User: A tryptophan on a strand of the target is the most distinctive residue of this site. The target is an HTH arsR-type domain-containing protein from the Terrabacteria group, and the binder is a nanobody.

Target: MLEASALVFKALSDPARLKILAHLAQNQNPDGACCGPQPGLCACDLETVTGLSQPTVSHHMKCLVSVHLVKGEKRGKWMYYRIDPRGFALIKTFLPTIGG

Starting nanobody: EVQLLESGGGEVQPGGSLRLSCAASGFTFSESHMSWYRQAPGKQREWVSVIHDSGSTYYAESVKGRFTISRDNAKNTLYLQMSSLRAEDTAVYYCARLSATDDGKYSRSWGQGTLVTVKP

Predicted complex (target, then binder):
Amino acid sequence: MLEASALVFKALSDPARLKILAHLAQNQNPDGACCGPQPGLCACDLETVTGLSQPTVSHHMKCLVSVHLVKGEKRGKWMYYRIDPRGFALIKTFLPTIGG
Amino acid sequence: EVQLLESGGGEVQPGGSLRLSCAASGFTFSESHMSWYRQAPGKQREWVSVIHDSGSTYYAESVKGRFTISRDNAKNTLYLQMSSLRAEDTAVYYCARLSATDDGKYSRSWGQGTLVTVKP
């Protein structure tokens, strides 16, 4: 539990990976109505919006997938990525609830 | 051979509208992600918009709400409807095709460009 959560926090501690997650969150909607026919971004979209190279994006996606922050899905020849809630749920227990 | 031919550029007043077209051949258009880029004089080429083979669309922040990308797979044609044009939109606009390979990589092919000039 602690070791797995620490790996998730390590994956989150990179500005490039935070930027990727922000773009995925903006374009991941389970209802799908506001963002087109299918939610998620391909590696080419992530390269375009972040300005990072293909190998750099691939490296970051591997890191995010390995700790279940991002999930990959092949659609035809294209690899698409979307938010995976499992990694976020794991670290939620270490975040204090404020207020109440 | 992949061929991309842009058209529809020209001079327009600020606030005006233009529609760009890109005629495509030499590949399976319906399986490609298609995009528009632009390059202003003395600047680097910058991304404008993309439309996926699925029909999903994405825009650069600078053009959101003013530009609309669309495609007609029956005519192998990509479009960019530009509205509320500004001086900073003056650039050569390029059609681009993104093609995915089986190893998860992708490549871009470029058109020759069409000039859009926004002048008072």

How should I read the comparisons?

Model: Every structure and every effect on binding here is computed, not measured. Each candidate is compared with the parent, the best design so far. Numbering runs sequentially along each chain, not by an antibody scheme, and substitutions are always in the binder.

User: What happens with valine in place of Glu31 and asparagine in place of Ser56?

Model: Glu31 in CDR1 grazes target Trp78, and Ser56 in CDR2 hydrogen-bonds to the backbone of target Gln38. The modelled interface is about as good as before, so the parent stays. Val31 bonds to Trp78 through its backbone, while Asn56 keeps the Gln38 bond and meets target Pro37, with no evident net benefit.

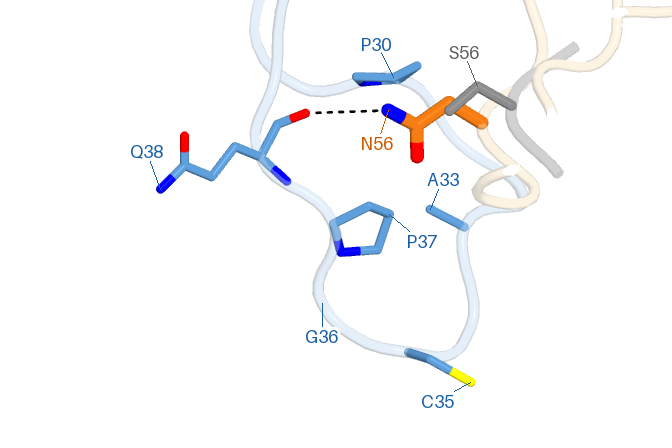
Asparagine (orange) in place of Ser56 (gray), with target residues including Pro37 and Gln38 in blue. Here and below, any dashes link polar atoms that lie close in one sampled model; the text follows the consensus of the predictions, so the two can differ.

User: And tryptophan in place of Glu31?

Model: That glutamate only brushes target Trp78. The predicted effect is negative. No reliable bound arrangement emerges, so contacts cannot explain why.

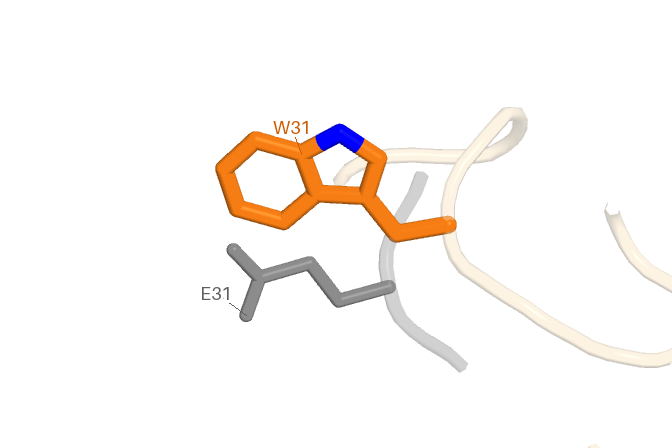
Tryptophan in place of Glu31, with no target residue near enough to draw.

User: What about methionine in place of His33 with tyrosine in place of Gly55?

Model: His33 in CDR1 rests against target Trp78 and hydrogen-bonds to Tyr80, while Gly55 in CDR2 has no steady partner. The modelled interface deteriorates, and the binder's placement becomes uncertain. Losing histidine's hydrogen bond may matter, but either substitution could be responsible.

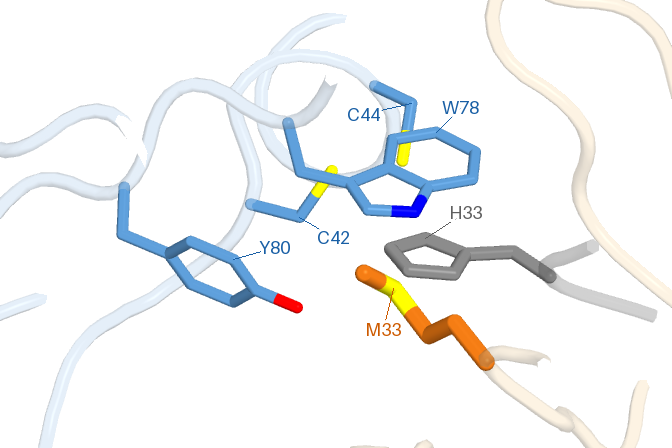
Methionine in place of His33, near target Cys42, Cys44, Trp78 and Tyr80.

User: Tyrosine in place of His52, plus isoleucine in place of Leu98?

Model: His52 in CDR2 lies against target Asp45 and Tyr80, hydrogen-bonding to both, and Leu98 in CDR3 touches target Cys44. This pair has a negative predicted effect and yields no dependable pose. Tyrosine may be too long to bridge histidine's partners, though isoleucine could contribute.

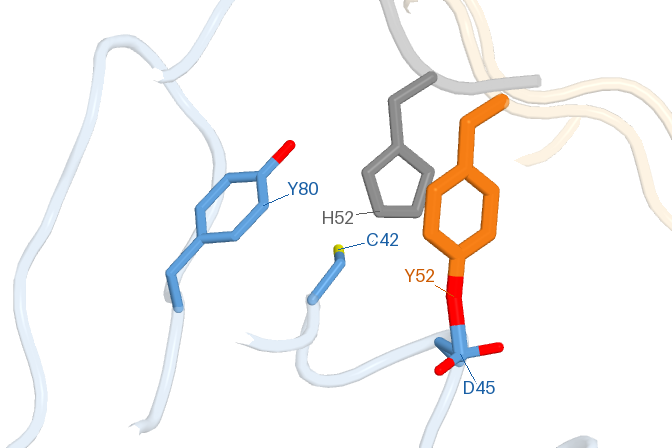
Tyrosine in place of His52, near target Cys42, Asp45 and Tyr80.

User: How about phenylalanine in place of Asp53 and arginine in place of Ser56?

Model: Asp53 in CDR2 hardly reaches target Trp78 and Tyr80, and Ser56 bonds to the target's Gln38 backbone. The modelled interface improves, making this candidate the parent. Phe53 settles against target Arg75, Trp78 and Tyr80, and Arg56 against Pro37. Binder Glu31 gains a salt bridge to target Lys77, while binder Tyr106 gains contact with Trp78 but loses its bond to target Ala43. An aromatic ring plausibly suits those broad, flat side chains better than a carboxylate, although the substitutions come together.

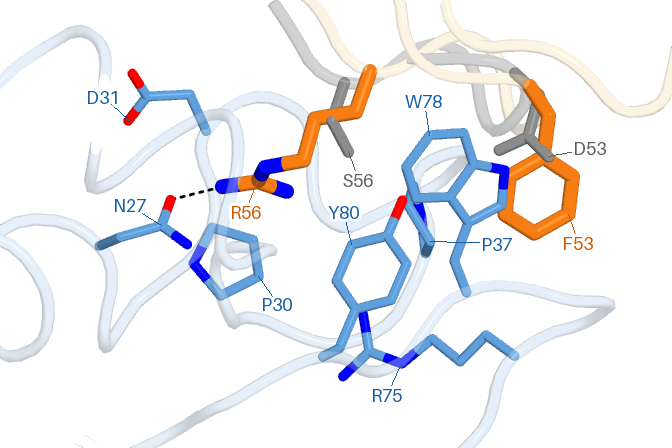
Phenylalanine in place of Asp53 and arginine in place of Ser56, with target Pro37, Arg75, Trp78 and Tyr80.

User: What of aspartate in place of Phe53 with arginine in place of Tyr106?

Model: Phe53 covers target Arg75, Trp78 and Tyr80. Tyr106 in CDR3 contacts target Ala43, Cys44, Glu47, Gln54 and Trp78, hydrogen-bonding to Glu47 and, through its backbone, Gln54. The predicted effect is negative. Asp53 bonds to Trp78, and Arg106 bonds to Gln54 and pairs with Glu47, but binder Glu31 and Arg108 lose their salt bridges. The new polar contacts probably cannot replace the packing of two rings.

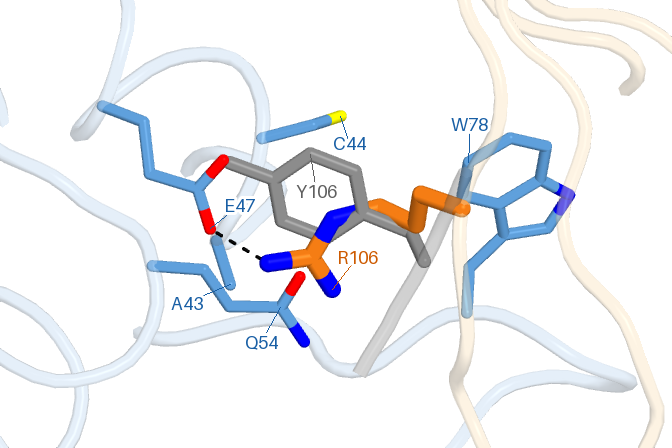
Arginine in place of Tyr106, near target Cys44, Glu47, Gln54 and Trp78.

User: Tryptophan in place of Ser54?

Model: Ser54 in CDR2 skims target Pro37 and Tyr80. The modelled interface deteriorates sharply. No trustworthy pose remains, perhaps because an indole needs more room than this position offers.

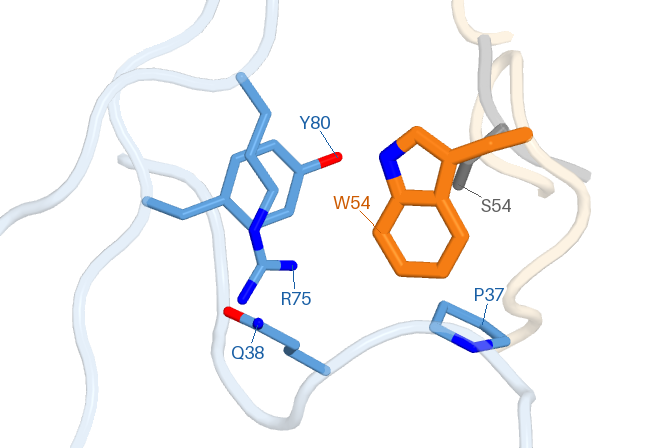
Tryptophan in place of Ser54, among target Pro37, Gln38, Arg75 and Tyr80.

User: And valine in place of Ser99?

Model: Ser99 in CDR3 makes only glancing contact with target Trp78. The predicted effect is strongly negative, and the binder cannot be placed reliably. Valine's branching next to the backbone might disturb the loop's shape.

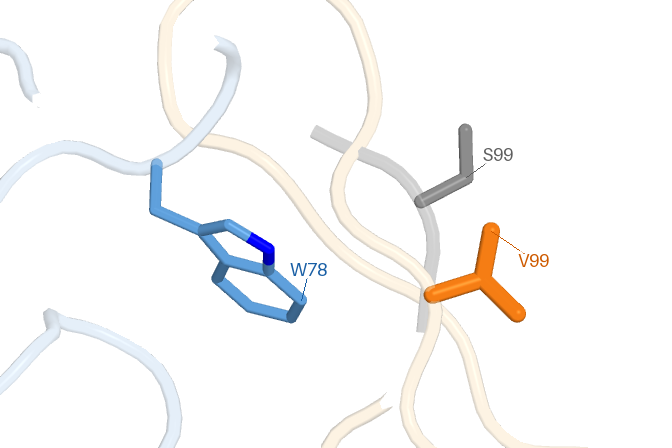
Valine in place of Ser99, beside target Trp78.

User: Phenylalanine in place of His52, together with serine in place of Tyr106?

Model: His52 bridges target Asp45 and Tyr80, while Tyr106 spans the patch around target Glu47. Here the modelled interface deteriorates greatly, with no clear docking. Phenylalanine lacks histidine's hydrogen-bonding atoms and serine lacks tyrosine's surface, so either loss could matter.

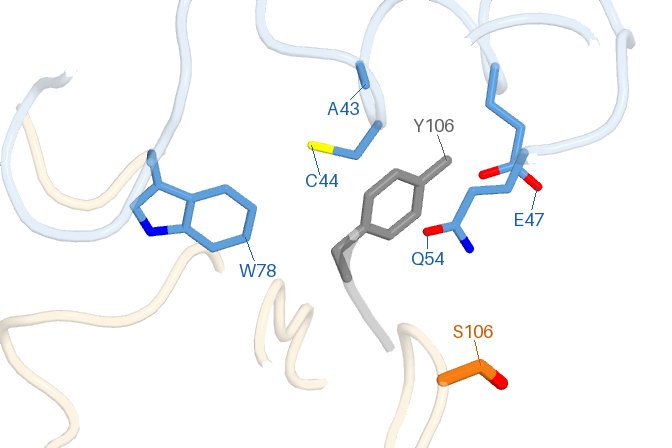
Serine in place of Tyr106, overlaid on the parent's pose near target Cys44, Glu47, Gln54 and Trp78.

User: What does tyrosine in place of Ser54 do?

Model: The serine lightly touches target Pro37 and Tyr80. The predicted effect is negative. Tyr54 presses against both and hydrogen-bonds to target Arg75, but binder His52 loses its packing with target Asp45, and binder Phe53 with Tyr80. As with tryptophan, bulk here seems to crowd its surroundings.

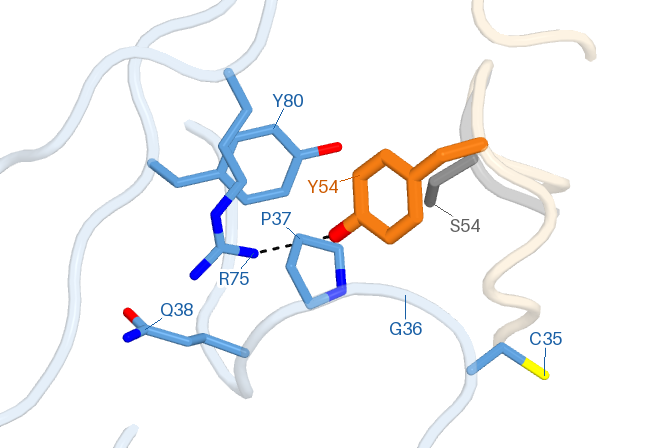
Tyrosine in place of Ser54, among target Pro37, Gln38, Arg75 and Tyr80.

User: Tryptophan in place of Arg56?

Model: Arg56 leans on target Pro37. The modelled interface improves, and this candidate becomes the parent. Trp56 spreads across target Asn27, Gln38, Pro39, Gly40 and Leu41, suggesting that a broad ring fits this loop surface better than a flexible, charged chain. Nearby, binder Tyr58 trades its bond to the target's Gly40 backbone for one to His23.

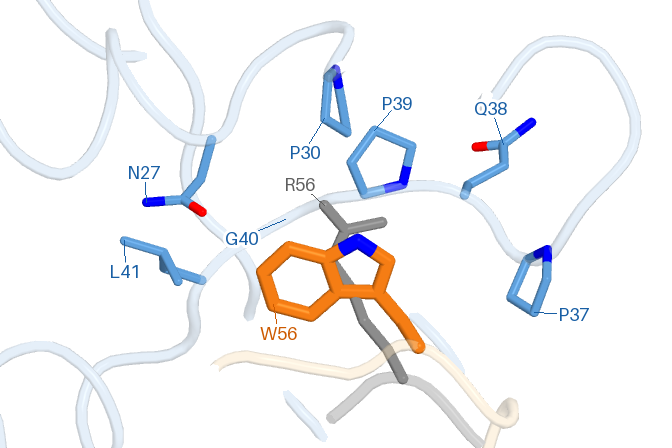
Tryptophan in place of Arg56, with target Asn27 and the loop from Pro37 to Leu41.

User: How about lysine in place of Tyr58?

Model: Tyr58 in CDR2 hydrogen-bonds to target His23 and Asn27 and lies against Asn27, Leu41 and Val49. The substitution's predicted effect is negative. Lys58 keeps only the Asn27 bond, and binder Trp56 loses much of its loop contact. A charge may sit poorly beside the nonpolar Leu41 and Val49.

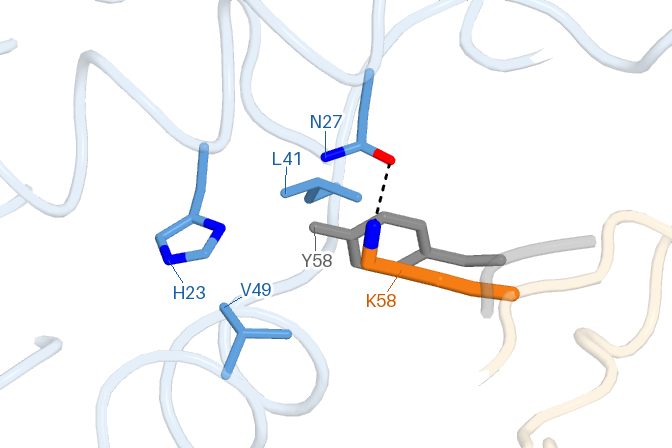
Lysine in place of Tyr58, near target His23, Asn27, Leu41 and Val49.

User: Glutamine in place of Ser99?

Model: Ser99 just grazes target Trp78. The predicted effect is roughly neutral, so the parent stays. Gln99 touches Trp78 just as lightly, and binder Arg108 loses its bond to target Thr48. Since a longer side chain is tolerated, valine's problem is more likely shape than size.

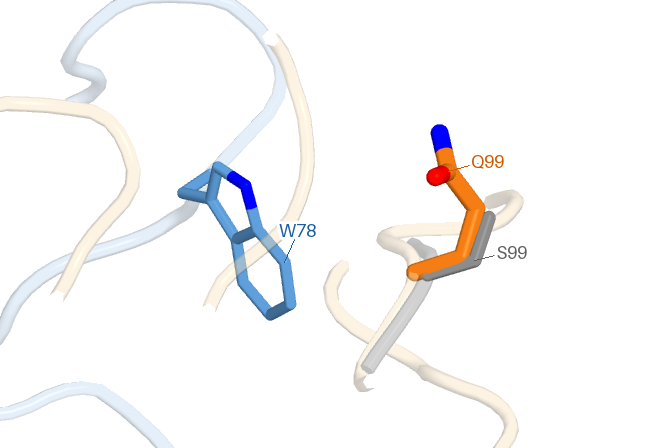
Glutamine in place of Ser99, beside target Trp78.

User: And methionine in place of Gly55?

Model: Gly55 scarcely meets target Pro37. The modelled interface holds about level, and the substitution is not carried forward. Met55 does rest on Pro37, but that contact apparently adds little.

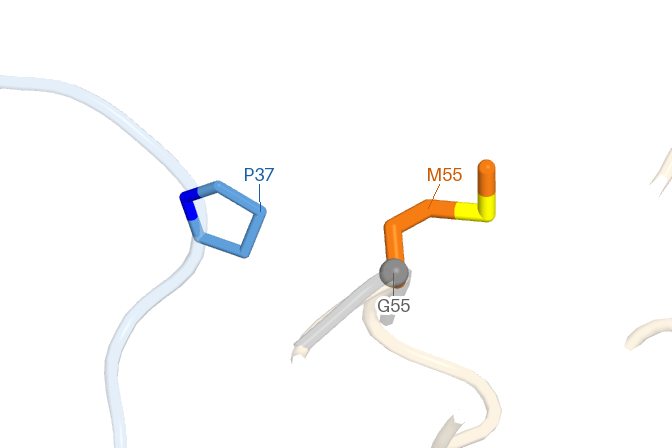
Methionine in place of Gly55, beside target Pro37.

User: What about leucine in place of Tyr58?

Model: Tyr58 bonds to target His23 and Asn27 and covers Leu41 and Val49. The predicted effect is positive, so Leu58 joins the parent. It only brushes target Asn27, Leu41, Asp45 and Val49, and those contacts do not explain the gain. Given the result with lysine, a compact, uncharged side chain may suit this spot.

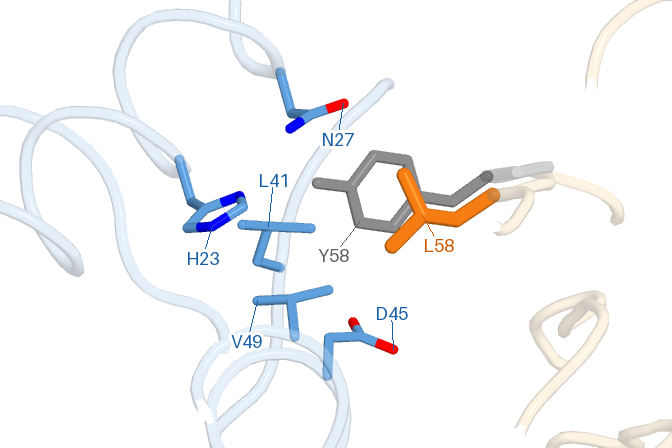
Leucine in place of Tyr58, near target Asn27, Leu41, Asp45 and Val49.

User: Phenylalanine in place of Leu98, with leucine in place of Tyr106?

Model: Leu98 now touches target Cys44 and Trp78, as does Tyr106, which also bonds to target Glu47 and Gln54. The modelled interface deteriorates severely, leaving the pose uncertain. Phenylalanine may crowd this shared patch, and leucine cannot supply tyrosine's hydroxyl, but their effects cannot be separated.

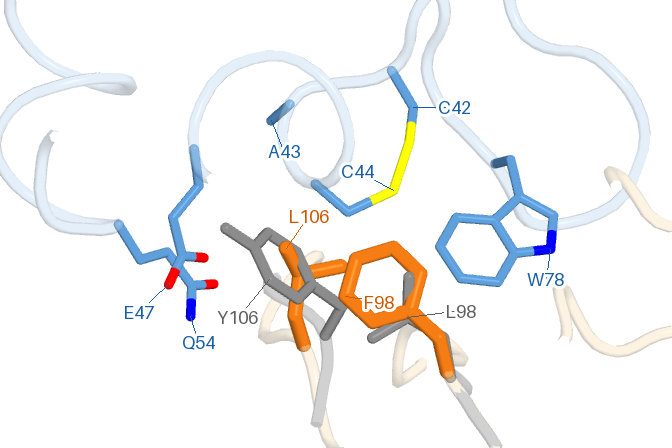
Phenylalanine in place of Leu98 and leucine in place of Tyr106, overlaid on the parent's pose near target Cys44, Glu47 and Trp78.

User: Alanine in place of His52 and methionine in place of Phe53?

Model: His52 bonds to target Asp45 and Tyr80, and Phe53 lies on target Arg75, Trp78 and Tyr80. A large negative effect is predicted, with no credible bound arrangement. Removing both a polar bridge and its neighboring ring probably leaves little to hold Tyr80.

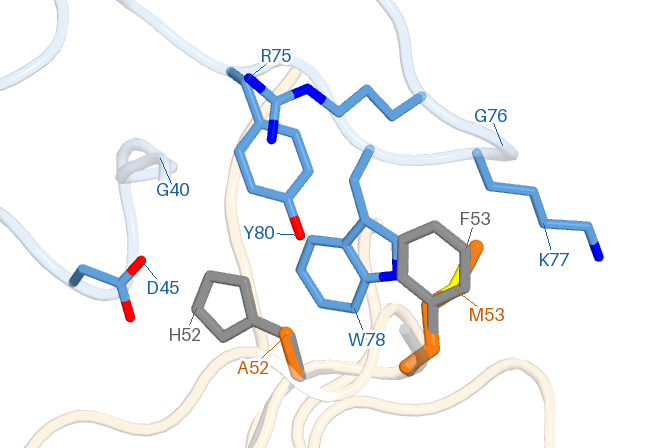
Alanine in place of His52 and methionine in place of Phe53, overlaid on the parent's pose near target Asp45, Arg75, Trp78 and Tyr80.

User: What happens with methionine in place of His33 and tyrosine in place of Ser54?

Model: His33 contacts target Trp78 and bonds to Tyr80, while Ser54 skims target Pro37. The modelled interface deteriorates markedly. Met33 reaches target Cys42, Cys44, Trp78 and Tyr80, and Tyr54 meets Pro37 and Tyr80. However, histidine's bond is gone, binder Glu31 loses its links to target Lys77 and Trp78, and binder Phe53 leaves target Arg75. The added packing seems to displace more useful interactions.

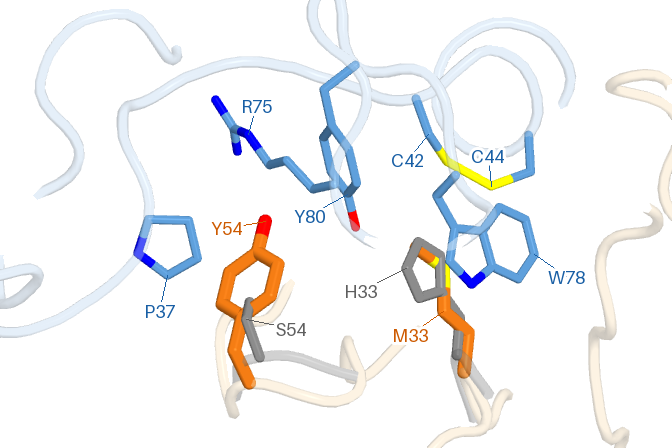
Methionine in place of His33 and tyrosine in place of Ser54, with target Pro37, Cys42, Cys44, Trp78 and Tyr80.

User: And lysine in place of His52?

Model: His52 hydrogen-bonds to target Asp45 and Tyr80 and rests against the latter. The predicted effect is strongly negative, and no reliable pose results. Lysine could in principle pair with aspartate, so the position probably depends on histidine's compact ring and bonding geometry.

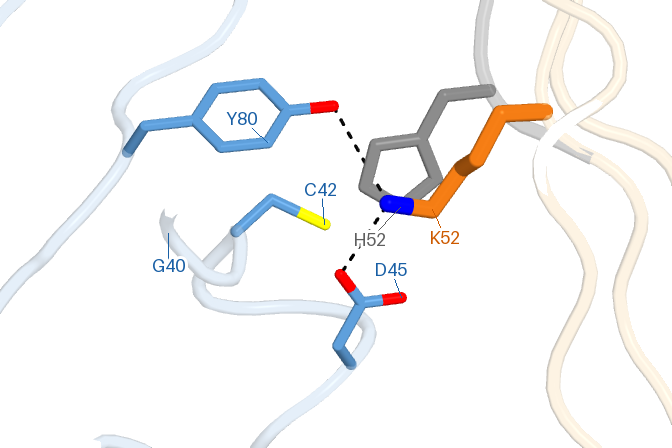
Lysine in place of His52, near target Cys42, Asp45 and Tyr80.

User: Which design comes out best overall?

Model: The one with phenylalanine in place of Asp53, tryptophan in place of Ser56 and leucine in place of Tyr58. Its modelled interface improves greatly on the start, though it is predicted with only moderate confidence.

Final sequence: EVQLLESGGGEVQPGGSLRLSCAASGFTFSESHMSWYRQAPGKQREWVSVIHFSGWTLYAESVKGRFTISRDNAKNTLYLQMSSLRAEDTAVYYCARLSATDDGKYSRSWGQGTLVTVKP

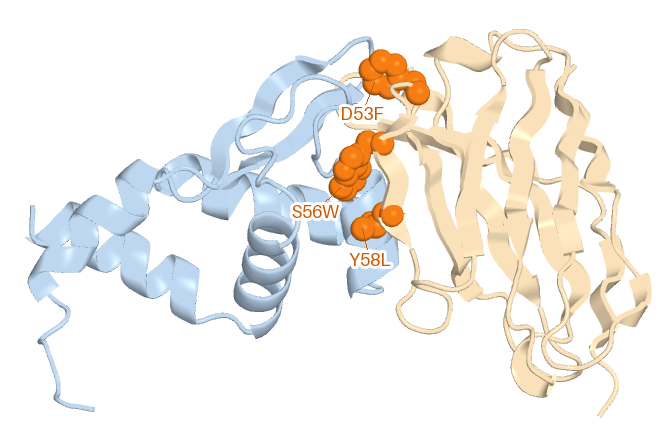
The whole final complex, with the target pale blue, the binder pale orange and side chains that differ from the start as orange spheres.

User: What does this target want from a binder?

Model: The predictions favor aromatic rings at binder position 53, against target Arg75, Trp78 and Tyr80, and at 56, across the target loop from Gln38 to Leu41. At binder position 58 they prefer leucine to tyrosine, and tyrosine to lysine.

They also favor keeping binder His52 between target Asp45 and Tyr80. Binder His33, Leu98 and Tyr106 appear worth keeping around target Trp78, Cys44 and Glu47, though each changes only alongside another substitution. Binder Glu31 and Arg108 supply salt bridges to target Lys77 and Glu47, and the binder's framework Trp47 covers target Thr48 and Val49.

The predictions argue against large rings at binder position 54, tryptophan at 31, valine at 99 and lysine at 52 or 58, and against adding contacts that disturb those of neighboring residues.